# Side-chain swaps in a minibinder against an ASCH domain protein

The target is an ASCH domain-containing protein from Cylindrospermum stagnale.

Target sequence: MTINLAKKKQIPDPLISGIKTVTRRNWSLKTYQIITSAYDKGKKQHQAWTNCTFVPGAIQMGTITLTHRPYLEQLEDMPEEDVYHEGNLWESKIEFIQMLNFPLDEELCVVRFNFNQNILDNN

Starting binder sequence: QEETYMIFDFTASLEEAKEVAKEMRENPNYPYDAVAIFDAETGELVDKVKNESGEFILMIRVRLI

Predicted starting complex, target first:
Amino acid sequence: MTINLAKKKQIPDPLISGIKTVTRRNWSLKTYQIITSAYDKGKKQHQAWTNCTFVPGAIQMGTITLTHRPYLEQLEDMPEEDVYHEGNLWESKIEFIQMLNFPLDEELCVVRFNFNQNILDNN
Amino acid sequence: QEETYMIFDFTASLEEAKEVAKEMRENPNYPYDAVAIFDAETGELVDKVKNESGEFILMIRVRLI
Repeated sequence: MTINLAKKKQIPDPLISGIKTVTRRNWSLKTYQIITSAYDKGKKQHQAWTNCTFVPGAIQMGTITLTHRPYLEQLEDMPEEDVYHEGNLWESKIEFIQMLNFPLDEELCVVRFNFNQNILDNN
Repeated sequence: QEETYMIFDFTASLEEAKEVAKEMRENPNYPYDAVAIFDAETGELVDKVKNESGEFILMIRVRLI
């Protein structure tokens, strides 16, 4: 969805450009608990790739470092500035919420991170 | 034009990994995520749930012993 919207607008992928530093997922509570447990055990670095890692021709684009423990937040309580941090593809929080199409009281898992481009691919 | 996949990889038990995959298969409102489960010792794919528009992948490493 985000990649398709960026492609339609002919703008760079917000993750690669460094604009996108937060994502929201409607994971179940159990999935959220598993992911936060991994974070609590020290797993804070993840990856960005051009495809699943086992697909021939897939290339790692860089690393994703979590800056916060993932947390739950009702969609209505999303900060206005997160519209930018979600990818800056929307004019307002209202537009972003309409795109997600979840109830306002839906608790979403919020994941905050930074992307660092792979040095070997830095040109 | 290249696809960008955010790959969150972590270790969990086989039971936990299968539960995540089951929940992903049963959630009709989450078409853009995927789960891939790997044997942590061999690196072989054990299971996966692929959504049509997946841009976010939970890559879960499990120890089968």

Every structure and binding outcome here comes from computation rather than experiment.

## 1. Binder positions 30 and 36

When tyrosine 30 to glutamate and alanine 36 to tyrosine are introduced into the starting binder, predicted binding weakens. Loop residue Glu30 forms a salt bridge with target Arg25 but loses the tyrosine's contact with target Asn26. Strand residue Tyr36 meets only target Phe54, as alanine did. The binder shifts away from target Leu15, Leu66 and Phe113, which may outweigh the charge pairing. The start remains the working design.

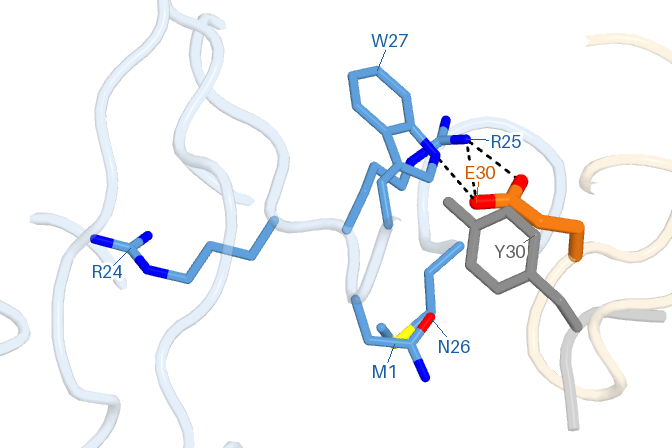
Tyrosine 30 to glutamate near target Arg25 and Trp27, with the old side chain gray, the new one orange and target residues blue. In every panel, a dashed line is a polar contact in that particular model; a bond that most other predictions lack is treated as absent in the text.

## 2. Binder positions 2, 30, 32 and 65

Once glutamate 2 to arginine, tyrosine 30 to asparagine, tyrosine 32 to aspartate and isoleucine 65 to asparagine are introduced, the modelled interaction strengthens. All lie in loops. Asn30 trades broad aromatic packing for a hydrogen bond to the backbone of target Asn26, and Asp32 gains one to that of target Met1. Arg2 grazes target Thr50, while Asn65 finds no stable partner. No single swap can be credited, and all four carry forward.

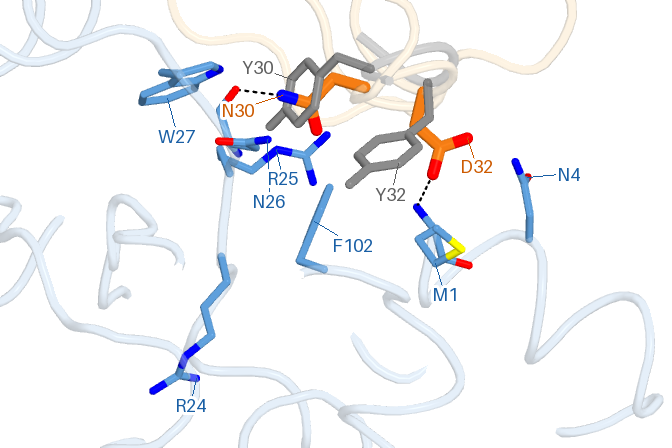
Tyrosine 30 to asparagine and tyrosine 32 to aspartate near target Met1 and Asn26.

## 3. Binder positions 3, 4, 7 and 20

Predicted affinity following glutamate 3 to arginine, threonine 4 to leucine, isoleucine 7 to leucine and valine 20 to isoleucine is maintained relative to the working design. Loop residue Leu4 reaches nonpolar target Leu15, Ile16 and Phe115, and helical Ile20 settles against target Ile34. Leu7 preserves its backbone pairing. Arg3 forfeits a salt bridge to target Lys7, possibly offsetting the extra packing. None is kept.

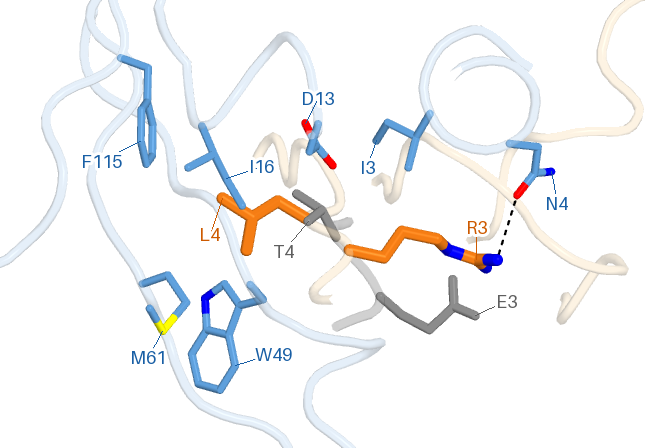
Threonine 4 to leucine and glutamate 3 to arginine near target Ile3, Ile16 and Phe115.

## 4. Binder positions 7 and 61

Isoleucine 7 to valine with arginine 61 to tyrosine appears beneficial to predicted binding. In the third strand, Arg61 had no lasting contact, whereas Tyr61 lies against target Cys52, Thr53 and Phe54 and hydrogen-bonds to Thr53. A ring with a hydroxyl plausibly suits this partly polar patch. Val7 retains backbone pairing with target Gln47 and also reaches Thr53 as the binder repositions. Both enter the working design.

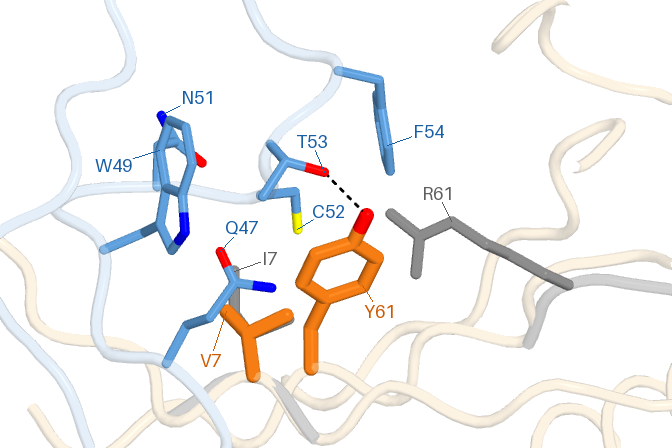
Isoleucine 7 to valine and arginine 61 to tyrosine near target Trp49, Thr53 and Phe54.

## 5. Binder positions 10 and 16

In predicted binding, the variant with phenylalanine 10 to tyrosine and glutamate 16 to lysine is essentially unchanged. Tyr10 preserves ring packing on the target helix at Ile34, Ile35 and Ala38. On the binder's helix, Lys16 exchanges a salt bridge with target Lys30 for contact with Ile34, suggesting that the bridge is dispensable. Neither is retained.

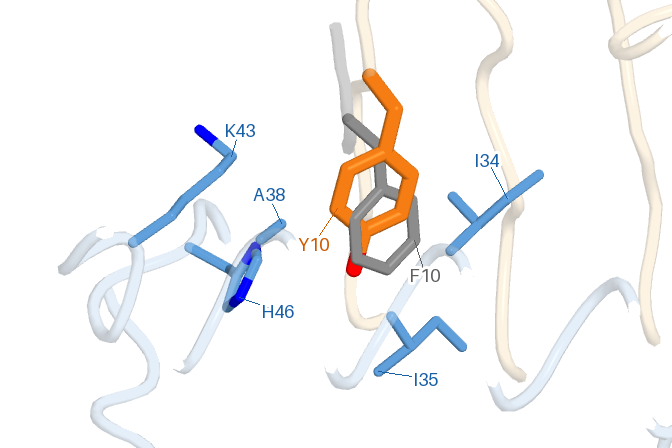
Phenylalanine 10 to tyrosine near target Ile34, Ile35 and Ala38.

## 6. Binder positions 8 and 38

With phenylalanine 8 to histidine and phenylalanine 38 to valine, computed binding stays about level. His8, in the first strand, keeps target His46 but loses Trp27, Ile35 and Val111. The shorter Val38 no longer reaches target Phe54. New packing by binder Thr4 may compensate, but the contacts do not clearly explain this tolerance. The working design stands.

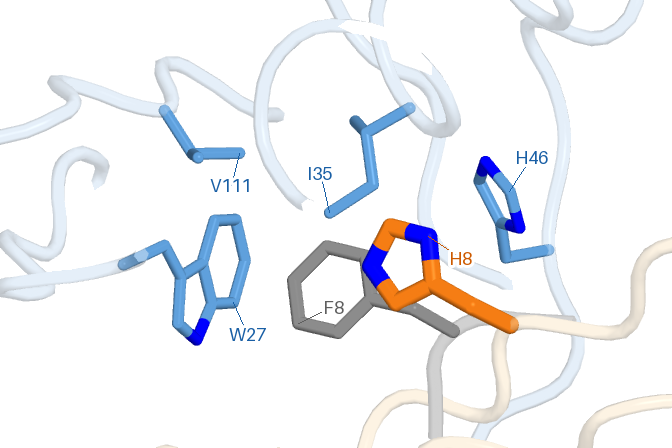
Phenylalanine 8 to histidine near target Trp27, His46 and Val111.

## 7. Binder positions 3, 19, 23 and 64

Once glutamate 3 to serine, glutamate 19 to serine, glutamate 23 to arginine and leucine 64 to lysine are introduced, the predicted interaction weakens. Ser3 replaces the salt bridge to target Lys7 with a hydrogen bond. In the helix, Ser19 scarcely reaches target Lys30, and Arg23 loses the hydrogen bond to target Ser28. Lys64 abandons leucine's packing on target Ile3 and Leu15, a nonpolar site likely to disfavor charge. The binder shifts, and the set is discarded.

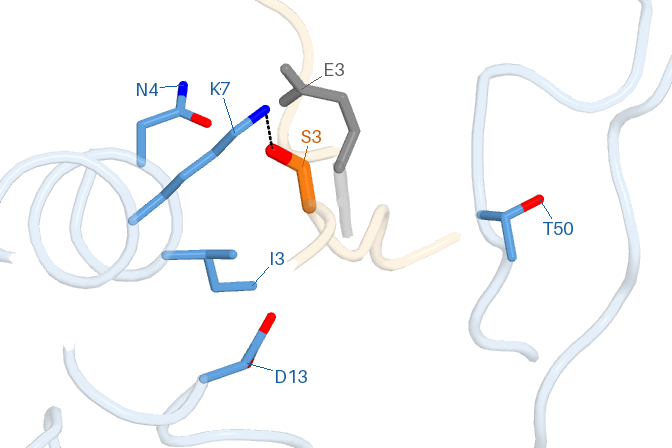
Glutamate 3 to serine near target Lys7.

## 8. Binder positions 6 and 63

Modelled affinity following methionine 6 to lysine and arginine 63 to leucine decreases sharply. Met6 extended from the first strand toward target Thr23, Ile64 and Phe113. Lys6 puts a charge beside target Leu15 and Ile64, probably at a high desolvation cost, and the binder moves. Leu63 loses only marginal contacts, so Lys6 is the likelier cause, though it is not tested alone. Both are dropped.

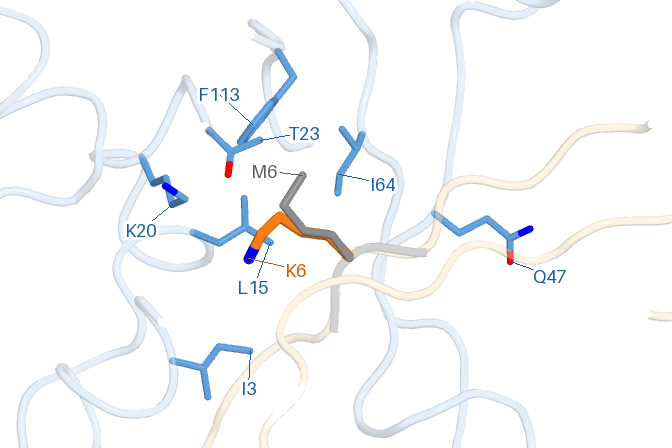
Methionine 6 to lysine near target Leu15, Ile64 and Phe113.

## 9. Binder positions 3 and 8

Glutamate 3 to arginine with phenylalanine 8 to leucine is predicted to benefit binding. Arg3 gives up the salt bridge to target Lys7 for glancing contacts, and Leu8 keeps target Trp27 and His46 while losing Ile35 and Val111. These changes do not explain the gain. It may arise at the N-terminus, where binder Gln1 now engages target Ile3, Ile11 and Asp13. Both swaps join the working design.

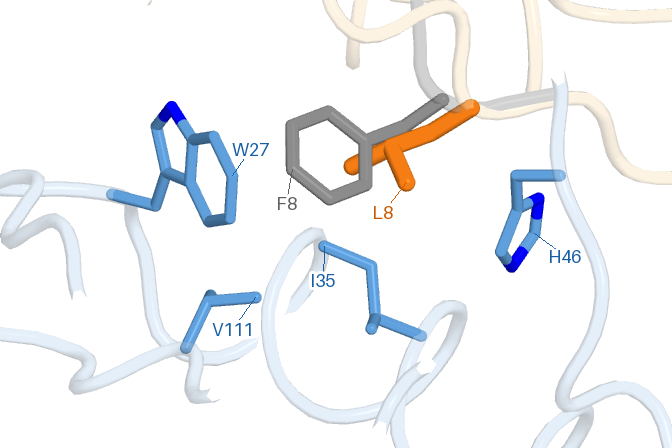
Phenylalanine 8 to leucine near target Trp27 and His46.

## 10. Binder positions 33 and 65

The variant with aspartate 33 to serine and asparagine 65 to leucine is severely impaired in predicted binding. Loop residue Ser33 cannot sustain the salt bridge to target Arg25. By this stage, terminal Asn65 pairs with the backbone of target Met1 through Ile3 and hydrogen-bonds to Asp13, whereas Leu65 merely rests on target Pro14. Binder Gln1 also loses its contacts. Either polar loss could matter, and neither swap is kept.

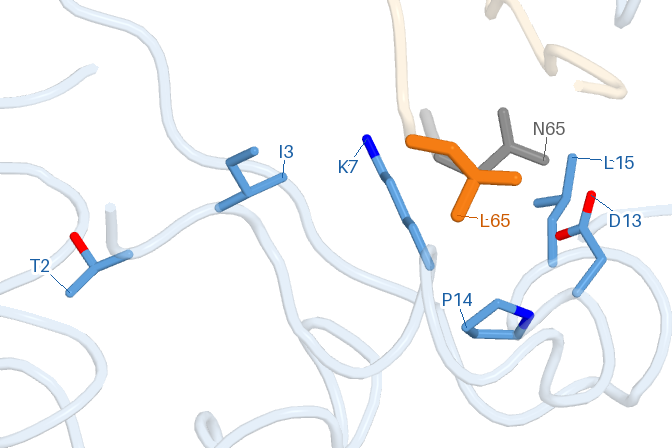
Asparagine 65 to leucine near target Ile3, Asp13 and Pro14.

## 11. Binder positions 30 and 61

When asparagine 30 to glutamate and tyrosine 61 to arginine are introduced, predicted binding is left essentially unchanged. Glu30 adds a salt bridge with target Arg25. Arg61 loses target Thr53 and Phe54 but keeps Cys52 and hydrogen-bonds to Asn51. The new polar contacts may balance the missing ring. The working design stays as it is.

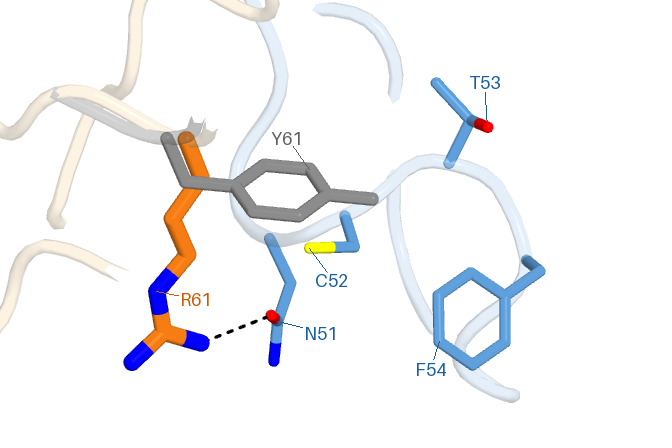
Tyrosine 61 to arginine near target Asn51 through Phe54.

## 12. Binder positions 5, 10, 59 and 64

After tyrosine 5 to asparagine, phenylalanine 10 to leucine, methionine 59 to leucine and leucine 64 to methionine, the computed interaction weakens. Asn5 retains strand pairing with target Trp49 but loses packing on Thr50. Leu10 misses target Ala38 and His46, and Met64 leaves target Leu15, Thr23 and Phe113. Leu59 sits closer to target Thr53, apparently too little compensation in the shifted complex. None carries forward.

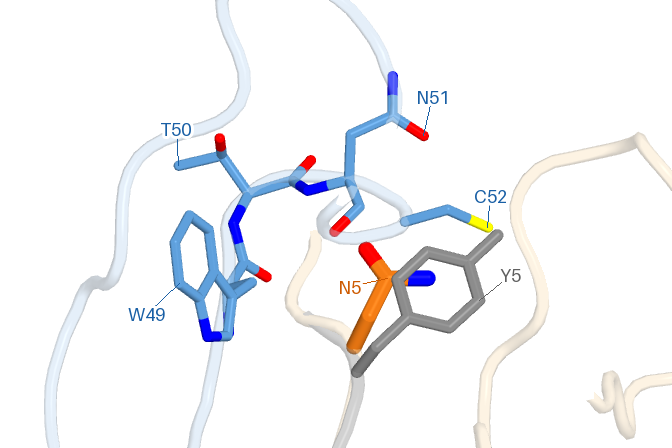
Tyrosine 5 to asparagine near target Trp49, Thr50 and Asn51.

## 13. Binder positions 2 and 62

Predicted affinity following arginine 2 to glutamate and valine 62 to arginine falls steeply. Arg2 lay against target Thr50 and Met61, and strand residue Val62 against target Trp27. Neither replacement holds a contact, and the binder is displaced. A compact nonpolar side chain may suit the tryptophan better than a long charged one. Both are rejected.

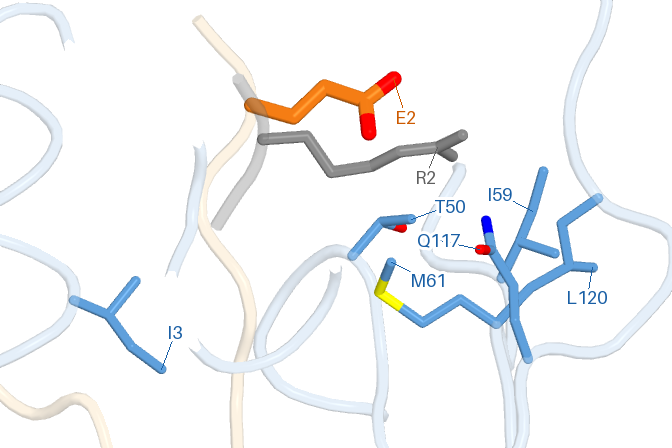
Arginine 2 to glutamate near target Thr50 and Met61.

## 14. Binder positions 33 and 61

Aspartate 33 to tyrosine with tyrosine 61 to glutamine appears strongly detrimental to predicted binding. Tyr33 touches target Arg25 and hydrogen-bonds to Trp27 but cannot form the salt bridge. Gln61 hydrogen-bonds to target Thr53 while losing Phe54. Since design 11 tolerates removal of Tyr61, the missing acid is the stronger suspect. Neither is adopted.

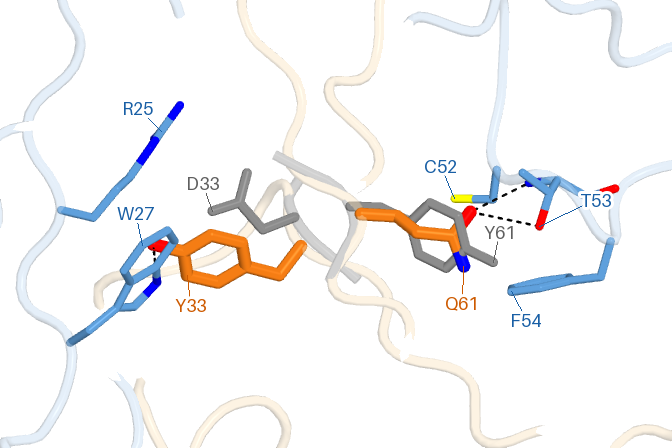
Tyrosine 61 to glutamine and aspartate 33 to tyrosine near target Arg25, Trp27 and Phe54.

## 15. Binder positions 5 and 59

In modelled binding, the variant with tyrosine 5 to asparagine and methionine 59 to glutamate is impaired. Asn5 replaces ring packing on target Thr50 and Asn51 with hydrogen bonds to the target backbone. Glu59, in the third strand, adds others to target Thr53. The binder shifts, and as in design 12, polar contacts seem not to make up for the ring. Both are set aside.

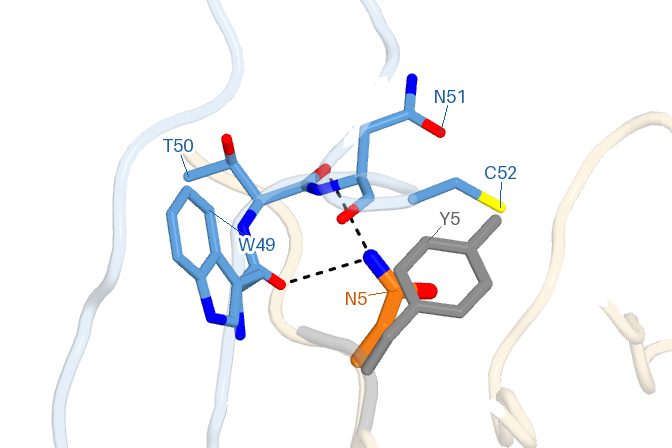
Tyrosine 5 to asparagine beside target Trp49 through Cys52.

## 16. Binder positions 8 and 65

When leucine 8 to phenylalanine and asparagine 65 to isoleucine are introduced, predicted binding is weakened. Phe8 regains target Val111, but Ile65 only brushes target Pro14, losing the backbone pairing and the hydrogen bond to Asp13. Binder Gln1 again lets go. The working design is retained.

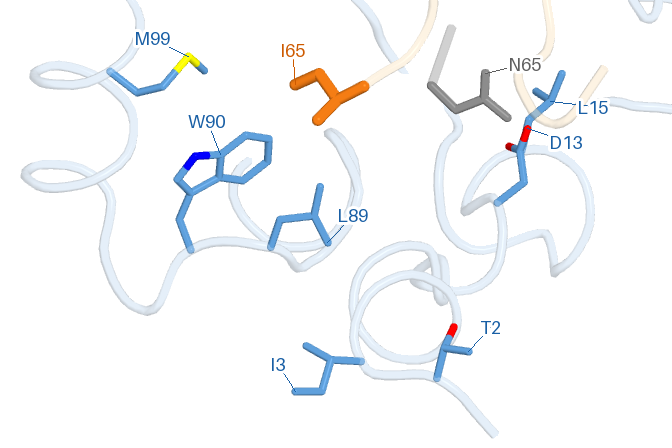
Asparagine 65 to isoleucine near target Thr2, Ile3 and Asp13.

## 17. Binder positions 7 and 65

Once valine 7 to isoleucine and asparagine 65 to isoleucine are introduced, the modelled interaction weakens. Ile7 keeps its strand pairing but loses packing on target Gln47 and Thr53. Ile65 rests on target Pro14, again without asparagine's hydrogen bonds. The shared loss in designs 10, 16 and 17 suggests that this terminus prefers a polar residue. Neither swap is kept.

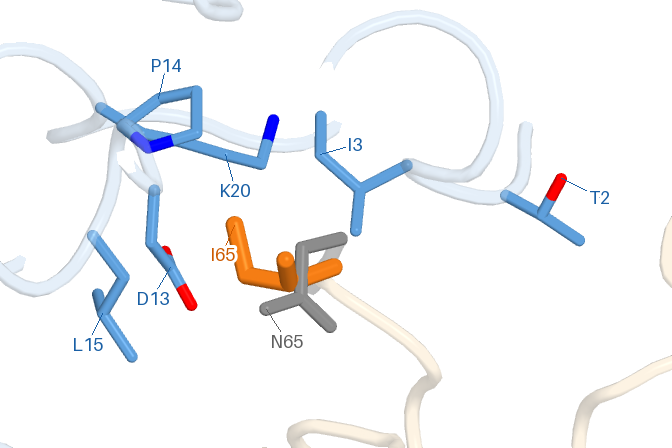
Asparagine 65 to isoleucine near target Asp13 and Pro14.

## What the predictions favor

Design 9 is the overall best, carrying the swaps of designs 2, 4 and 9. It has a confidently modelled interface and far better predicted binding than the start.

Final binder sequence: QRRTYMVLDFTASLEEAKEVAKEMRENPNNPDDAVAIFDAETGELVDKVKNESGEFILMIYVRLN

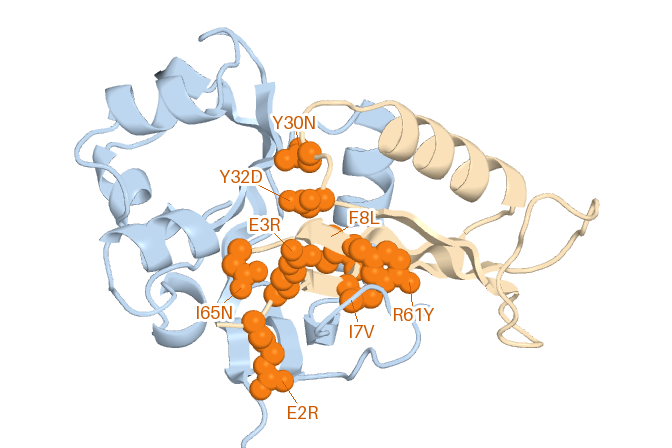
The final complex, with the target pale blue, the binder pale orange and side chains that differ from the start as orange spheres.

Because swaps always come in groups, preferences at single positions are inferred. The predictions favor a first strand paired with target Gln47 and Trp49, with rings at binder positions 5 and 10 and methionine at 6 facing nonpolar target Ile64. They also favor binder Val62 against target Trp27, Leu64 against target Leu15 and Phe113, and Tyr61 over target Cys52 through Phe54, although arginine at 61 is tolerated alongside Glu30.

Among polar contacts, they favor an acid at binder position 33 for target Arg25 and asparagine at 65 for the target's N-terminus and Asp13. Binder positions 8, 16 and 38 appear more permissive. The predictions disfavor charges at binder positions 6, 62 and 64, nonpolar residues at 65, and trading away the ring at 5 for hydrogen bonds.